# Fitting a nanobody to a DUF1858 protein

The target is a small protein containing DUF1858, a domain of unknown function, and the sequence used here may be just one domain of it. The binding site combines helical surfaces with neighbouring loops, and mixes hydrophobic side chains with acidic and basic ones. The binder is a 123-residue nanobody that approaches with its three CDR loops.

Target sequence: MKVTEKTTLKKILNKKNVEEILAKNGVPCLSCPMAQFEIDKLEIGEVCKMYDLDLEKILKELNLPDGRRVKNNG

Starting nanobody: QVQLVETGGGLVQAGGSLRLSCAASGSTVSKLTIGWFRQAPGKEREFVATIFWLSGSTYYADSVKGRFTISRDNGKNMVYLQMHSLKPEDTAIYYCAARKPLLGISAGDFAYWGQGTQVTVSS

A model of the two together, with the target as the first chain:
């Protein structure tokens, strides 16, 4: 599945190894009790806009094969 | 920024009904979850009810379940709190509040607040 700015958080959570990517990039807790009322329809682009997150970086990392993360150290 | 204005407060007899309105405005208001809190004299603000803009799901404090109904009019950015079977312990200042997605229902999770509207339930 290709993740775009309009992909819902629930669909993203179906991918393997995404939790670390989301947390590292500042996406709020998706396992917290109130999140269940929002993740079905809330799009990753909306979250990034609201929290001033780097959408392009997040999408790049989420679309790597097997959910591999981009290393940040040299 | 976001502005919230509550209306509809007043004096009502126990067992009565009252409807509060929250008019929301601002550049990002359509992406905020709006809820109601209340504060009785000498007590902290407590959560009452919330409605999630995207899903339309509702969530209520146990103390108001079955008596209060939260609803919204998406076309006018209005949120309502319909209160039935009011009790003297419902007496409080009622606040409309808004928060970013994916936060909790504690007062600290809400960044925007109205000025409040007084609800007084006489015995």
């Amino acid at each position: 599945m290709k993740v775009t700015e309009k992909t819902t958080l629930k669909k993203i959570l179906n991918k393997k190894n995404v939790e670390e990517i989301l947390a590292k990039n500042g996406v709020p807790c998706l396992s917290c009790p109130m999140a269940q009322f929002e993740i079905d329809k809330l799009e990753i682009g909306e979250v990034c806009k609201m929290y001033d997150l780097d959408l392009e970086k997040i999408l790049k990392e989420l679309n790597l094969p097997d959910g591999r993360r981009v290393k940040n150290n040299g | 920024q976001v502005q919230l204005v509550e209306t509809g407060g007043g004096l009502v007899q126990a067992g009565g009904s009252l409807r509060l309105s929250c008019a929301a405005s601002g550049s990002t208001v359509s992406k905020l979850t709006i809820g109601w809190f209340r504060q009785a004299p000498g007590k902290e603000r407590e959560f009452v009810a919330t409605i999630f803009w995207l899903s339309g799901s509702t969530y209520y404090a146990d103390s108001v379940k079955g008596r209060f109904t939260i609803s919204r009019d998406n076309g006018k950015n209005m949120v309502y709190l319909q209160m039935h079977s009011l009790k003297p312990e419902d007496t409080a200042i009622y606040y409309c509040a808004a928060r970013k997605p994916l936060l909790g229902i504690s007062a600290g999770d809400f960044a925007y607040w109205g000025q409040g509207t007084q609800v007084t339930v006489s015995s």

Residues are numbered sequentially along each chain, not by an antibody scheme. All structures here come from models, and every effect on binding is a prediction drawn from them, not a measurement. Each mutant is built on the running best and compared with it.

## CDR3 and the hydrophobic patch

Q: The binder's Arg99 forms a salt bridge with target Glu38. Its Leu102 nestles among target Leu9, Pro28, Leu30, Ala35, Leu42 and Val47, with a backbone hydrogen bond to Glu38. What does R99H/L102F do?

A: Predicted affinity is far lower, and the model finds no reliable pose. Histidine may not sustain the salt bridge, and phenylalanine may crowd the patch, but their effects cannot be separated.

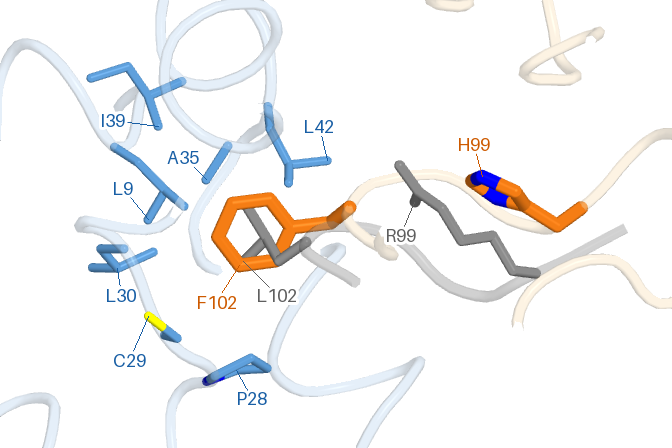
R99H/L102F near target Leu9, Pro28, Leu30, Ala35 and Leu42, with old side chains gray, new ones orange and target residues blue. Dashes in these pictures mark polar contacts in a single prediction; the text counts only contacts that most of the models share.

Q: Next to the binder's Leu102, Leu103 only grazes target Met34, Glu38 and Tyr51. How does L102Y/L103K fare?

A: It underperforms badly in silico, with no dependable placement on the target. Tyrosine's ring and hydroxyl may fit poorly among the hydrophobic side chains, though the new lysine could contribute.

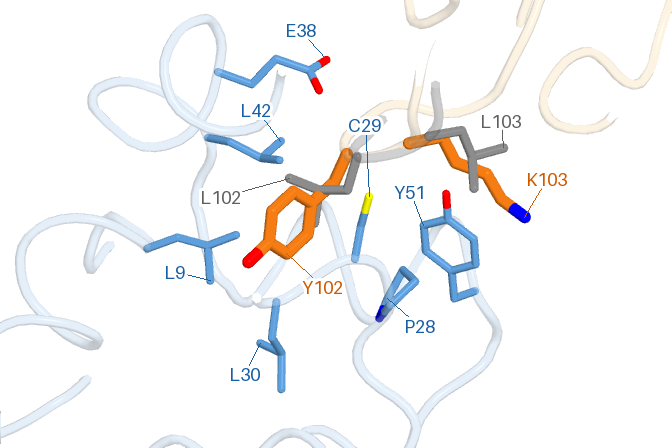
L102Y/L103K near target Pro28, Leu30, Glu38, Leu42 and Tyr51.

## The charged rim and the CDR2 face

Q: In CDR1, the binder's Lys31 rests on target Met50, close to the like charge of target Lys49. What happens with K31Q?

A: The substitution is predicted to be tolerated, with little change, and is not kept. Glutamine still meets Met50 and removes the charge pairing, which suggests that the repulsion costs little.

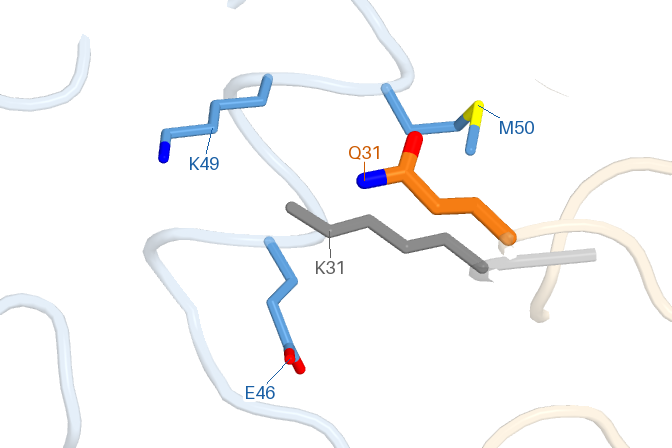
K31Q beside target Glu46, Lys49 and Met50.

Q: The binder's Leu54, in CDR2, lies against target Lys41 and Leu42, while Arg99 pairs with target Glu38. What comes of L54R/R99K?

A: Predicted affinity is higher, and this becomes the running best. Arg54 keeps leucine's contacts and adds salt bridges to target Glu43 and Glu46, and binder Ser55 now touches Lys41. Lys99 hardly reaches Glu38, and binder Thr33 loses its hydrogen bond to that residue. The new salt bridges plausibly outweigh these losses, although neither substitution is tested alone.

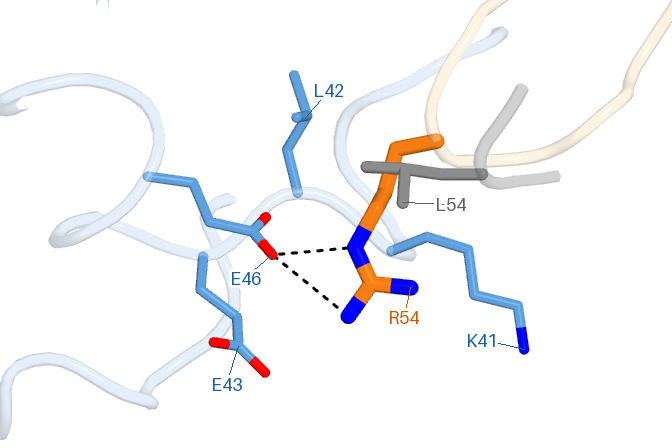
L54R among target Lys41, Leu42, Glu43 and Glu46.

Q: The binder's Tyr59 covers target Met34 and Phe37. Its Pro101 contacts target Leu42 and Met50 and makes a backbone hydrogen bond to Tyr51. Where does Y59W/P101T land?

A: It is far inferior by the score, and its pose is uncertain. Tryptophan may be too large, or CDR3 may need proline's rigidity.

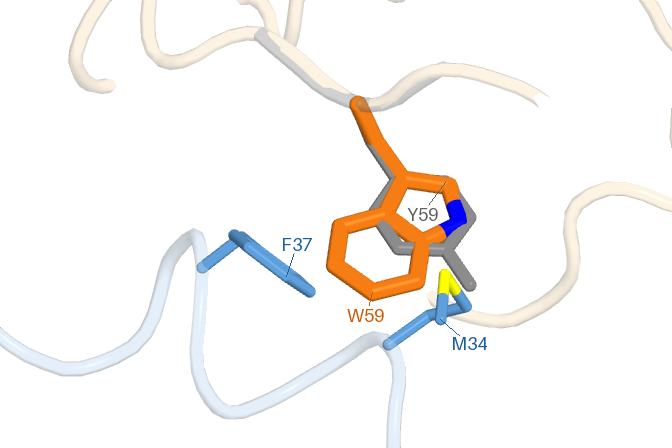
Y59W by target Met34 and Phe37, laid onto the earlier design's pose.

## The patch and its borders

Q: The binder's Leu102 still occupies the patch around target Pro28, Leu42 and Val47. What does L102H do?

A: It is predicted to be severely damaging, leaving no trustworthy pose. This single substitution shows that the position itself is sensitive. A flat, polar ring is probably a poor replacement for branched hydrocarbon here.

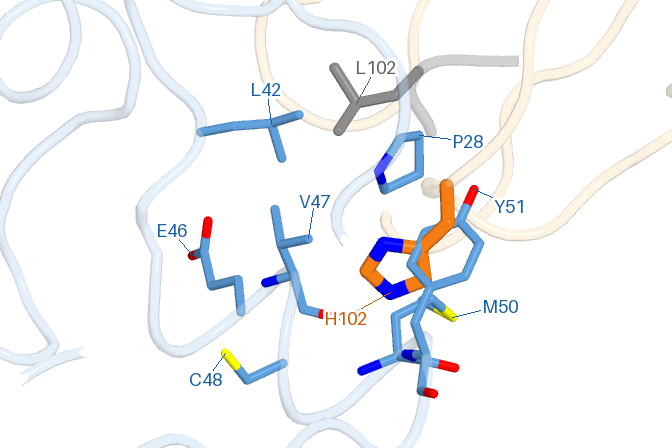
L102H near target Pro28, Leu42, Val47, Met50 and Tyr51, laid onto the earlier design's pose.

Q: The binder's Arg54 bridges to target Glu43 and Glu46, and its Ile105 touches target Met34. How does R54I/I105Y compare?

A: Predicted affinity is much lower, and the complex cannot be modelled with confidence. Isoleucine cannot form salt bridges, and tyrosine adds bulk near Met34. Either could matter.

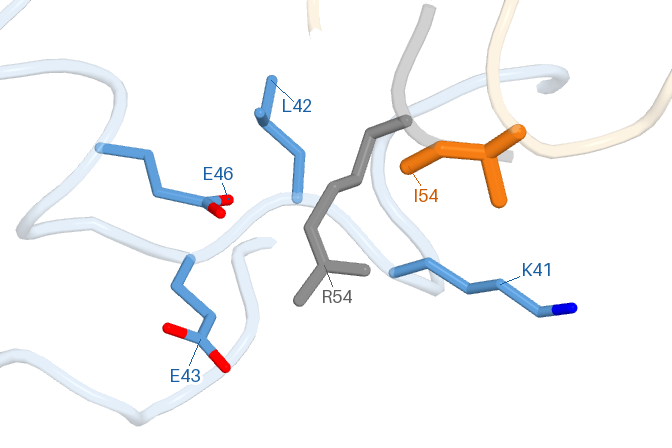
R54I beside target Lys41, Leu42, Glu43 and Glu46.

Q: In the running best, the binder's Leu32 has no consistent contact with the target. What follows from L32W?

A: This mutant outperforms the running best in silico and replaces it. Trp32 lies against target Met50. The larger ring probably spans a gap that leucine leaves, and methionine's flexible, sulfur-bearing side chain is a good partner for aromatics.

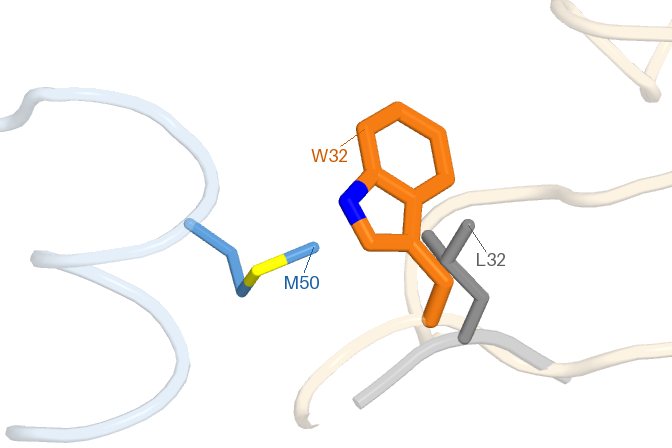
L32W next to target Met50.

Q: With the binder's Leu102 in the hydrophobic patch and Ile105 against target Met34, what is the effect of L102E/I105P?

A: The pair is predicted to be highly damaging, and no convincing pose emerges. Burying a carboxylate is likely costly, and proline could also distort CDR3.

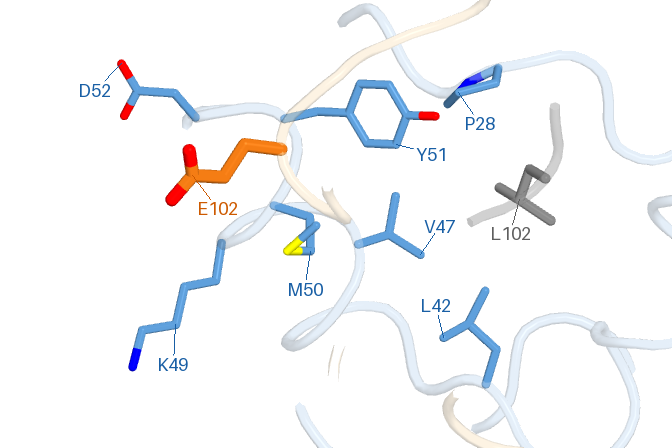
L102E near target Pro28, Leu42, Val47, Met50 and Tyr51, laid onto the earlier design's pose.

Q: The binder's Phe52 sits against target Phe37 and Glu38. What does adding a hydroxyl with F52Y do?

A: Predicted affinity is far lower. Tyr52 touches Glu38 and Leu42 but leaves Phe37, and binder Trp32 loses target Met50. The longer, polar-tipped ring may not fit the same space, shifting the interface.

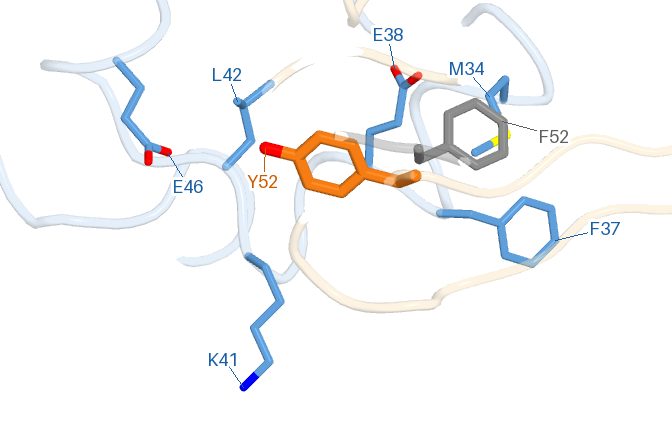
F52Y among target Met34, Phe37, Glu38 and Leu42.

Q: The binder's Arg54 lies along target Lys41 and Leu42 and pairs with Glu43 and Glu46. How does R54E fare?

A: It underperforms by a wide margin in silico. Glu54 retains only Lys41, while binder Trp32 and Trp53 lose target Met50 and Leu42 respectively. Binder Lys31 moves from target Lys49 into a salt bridge with Glu46, and Thr33 regains its hydrogen bond to Glu38, but these do not compensate. Repulsion from the target's glutamates probably displaces CDR2.

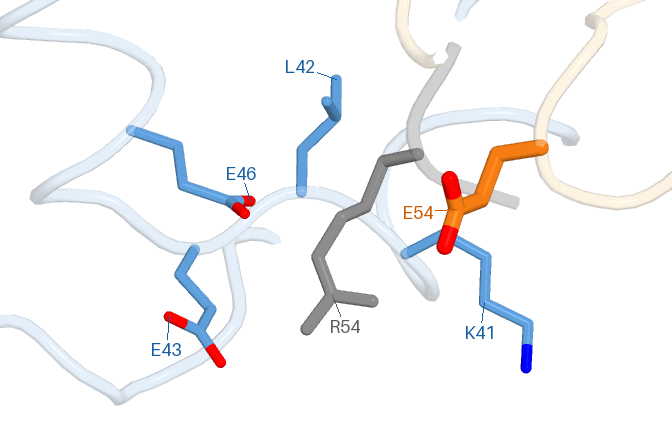
R54E facing target Lys41, Leu42, Glu43 and Glu46.

Q: What if L102E is made alone, replacing the binder leucine that contacts target Pro28, Leu42 and Val47?

A: The mutant is far inferior by the score, again without a reliable pose. Glutamate is therefore damaging in the model even without I105P, consistent with a patch that wants a nonpolar occupant.

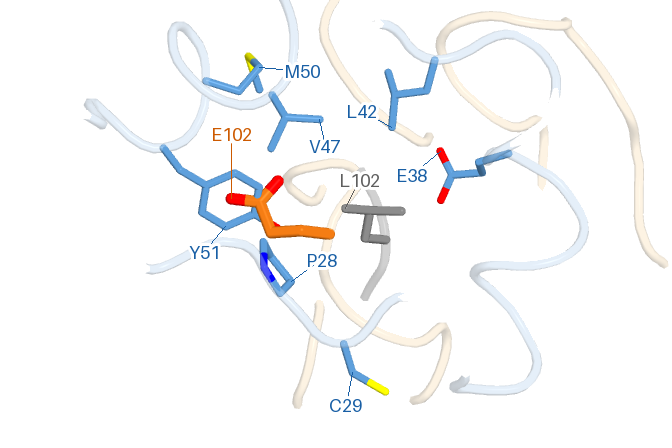
L102E near target Pro28, Glu38, Leu42 and Val47, laid onto the earlier design's pose.

## CDR2 and its neighbours

Q: The binder's Ser55 hydrogen-bonds to the backbone of target Phe37 and touches Lys41. What does S55D bring?

A: Predicted affinity is lower. Asp55 still touches Lys41, but forms no salt bridge and loses the hydrogen bond. Serine's hydroxyl can donate to a backbone carbonyl and charged aspartate cannot, which may explain the drop.

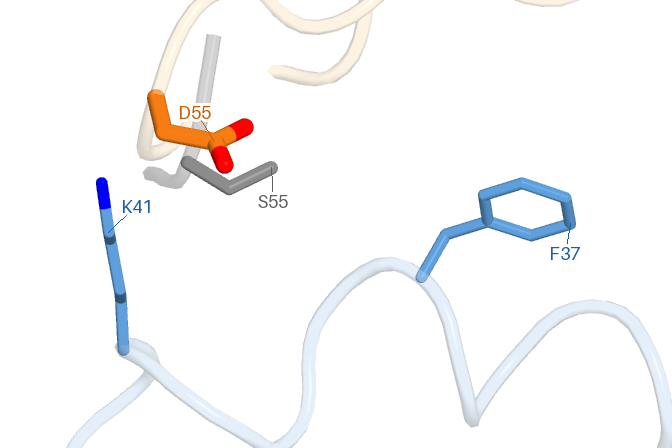
S55D beside target Phe37 and Lys41.

Q: The binder's Lys31 touches target Met50 near Lys49, and its Phe52 meets target Phe37 and Glu38. What results from K31G/F52M?

A: The pair is predicted to be advantageous and becomes the running best. Gly31 only brushes Met50, and the like-charge pairing is gone. Met52 keeps both of phenylalanine's partners, while binder Ser57 gains a hydrogen bond to the Phe37 backbone. Flexible methionine may let CDR2 settle closer. Charge removal did little in K31Q, but glycine could have other effects, so the credit stays shared.

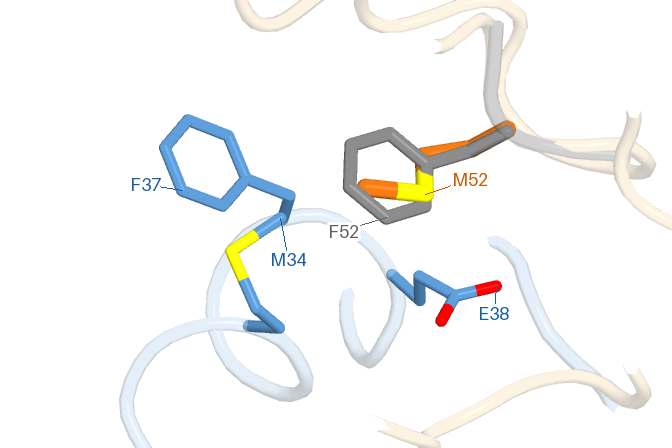
F52M near target Met34, Phe37 and Glu38.

Q: The binder's Arg54 pairs with target Glu43 and Glu46, and Tyr59 lies over target Met34 and Phe37. How does R54I/Y59W perform?

A: It underperforms heavily in silico, and its placement is unresolved. Losing the salt bridges is a plausible cause, but both substitutions appear only in double mutants, so neither can be singled out.

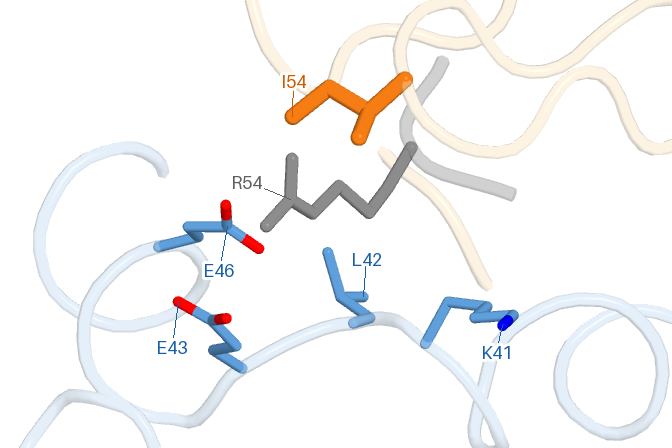
R54I by target Lys41, Leu42, Glu43 and Glu46, laid onto the earlier design's pose.

Q: The binder's Ser55 bonds to the target's Phe37 backbone, and Gly104 makes only slight contact with target Met34. What about S55L/G104V?

A: Predicted affinity is much lower, with no credible pose. Leucine, like aspartate, lacks serine's hydroxyl, and valine may restrict a backbone shape that glycine allows.

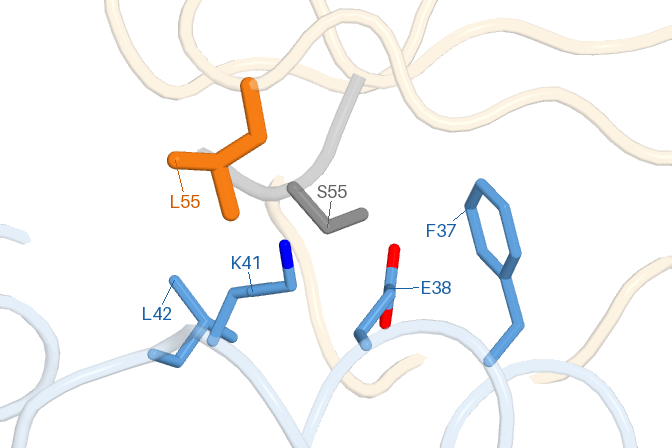
S55L near target Phe37, Glu38, Lys41 and Leu42.

Q: The binder's Arg54 reaches target Glu43 and Glu46, while Leu103 skims target Met34 and Tyr51. What does R54G/L103F do?

A: It is predicted to be very damaging, and the model settles on no firm pose. Glycine gives up arginine's charge and side-chain contacts, a likely cost, though phenylalanine's part is unknown.

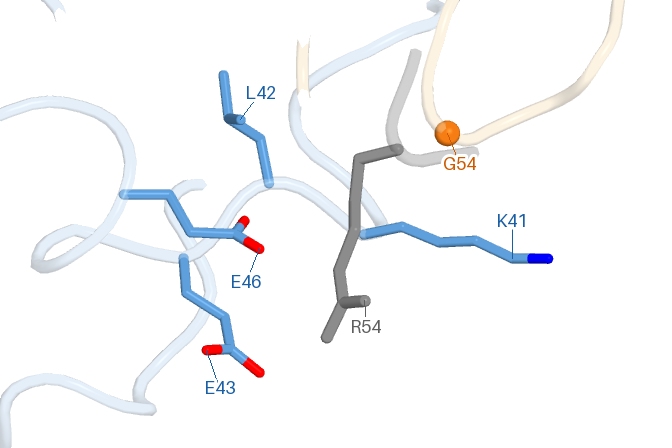
R54G beside target Lys41, Leu42, Glu43 and Glu46.

## The interface as a whole

The best design carries K31G/L32W/F52M/L54R/R99K. It is far superior to the starting nanobody by the score, and its interface is modelled with confidence.

Final nanobody: QVQLVETGGGLVQAGGSLRLSCAASGSTVSGWTIGWFRQAPGKEREFVATIMWRSGSTYYADSVKGRFTISRDNGKNMVYLQMHSLKPEDTAIYYCAAKKPLLGISAGDFAYWGQGTQVTVSS

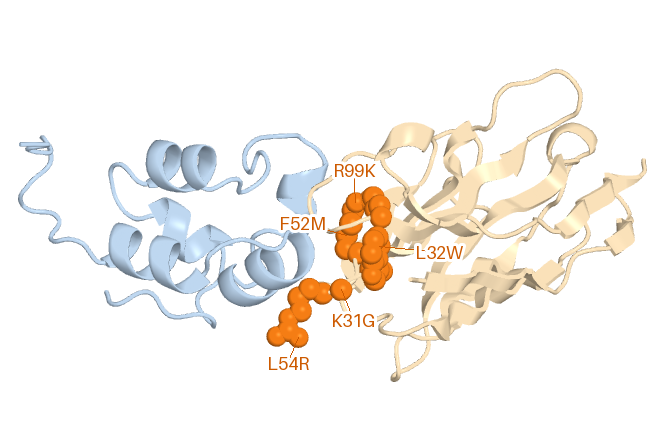
The final complex, with the target pale blue, the binder pale orange and side chains that differ from the start as orange spheres.

The predictions favor a branched hydrophobic side chain, leucine, at binder position 102, filling the patch around target Pro28, Leu30, Leu42 and Val47. Histidine and glutamate each fare poorly there, as do the double mutants carrying phenylalanine or tyrosine. Nearby, binder Lys100 and Pro101 hold target Met50 and Tyr51, and a large aromatic at binder position 32 adds cover over Met50.

In CDR2, they favor a long, positive side chain at 54 to reach target Glu43 and Glu46, and a small hydrogen-bond donor at 55 for the Phe37 backbone. Position 52 suits methionine or phenylalanine against target Phe37 and Glu38. Binder Trp53, Ser57, Tyr59 and Ile105 complete the interface, though none is tested alone, while the charge at 31 and the salt bridge from 99 appear dispensable. The changes to avoid, by these predictions, are polar or bulky residues at 102, acids at 54 or 55, and tyrosine at 52.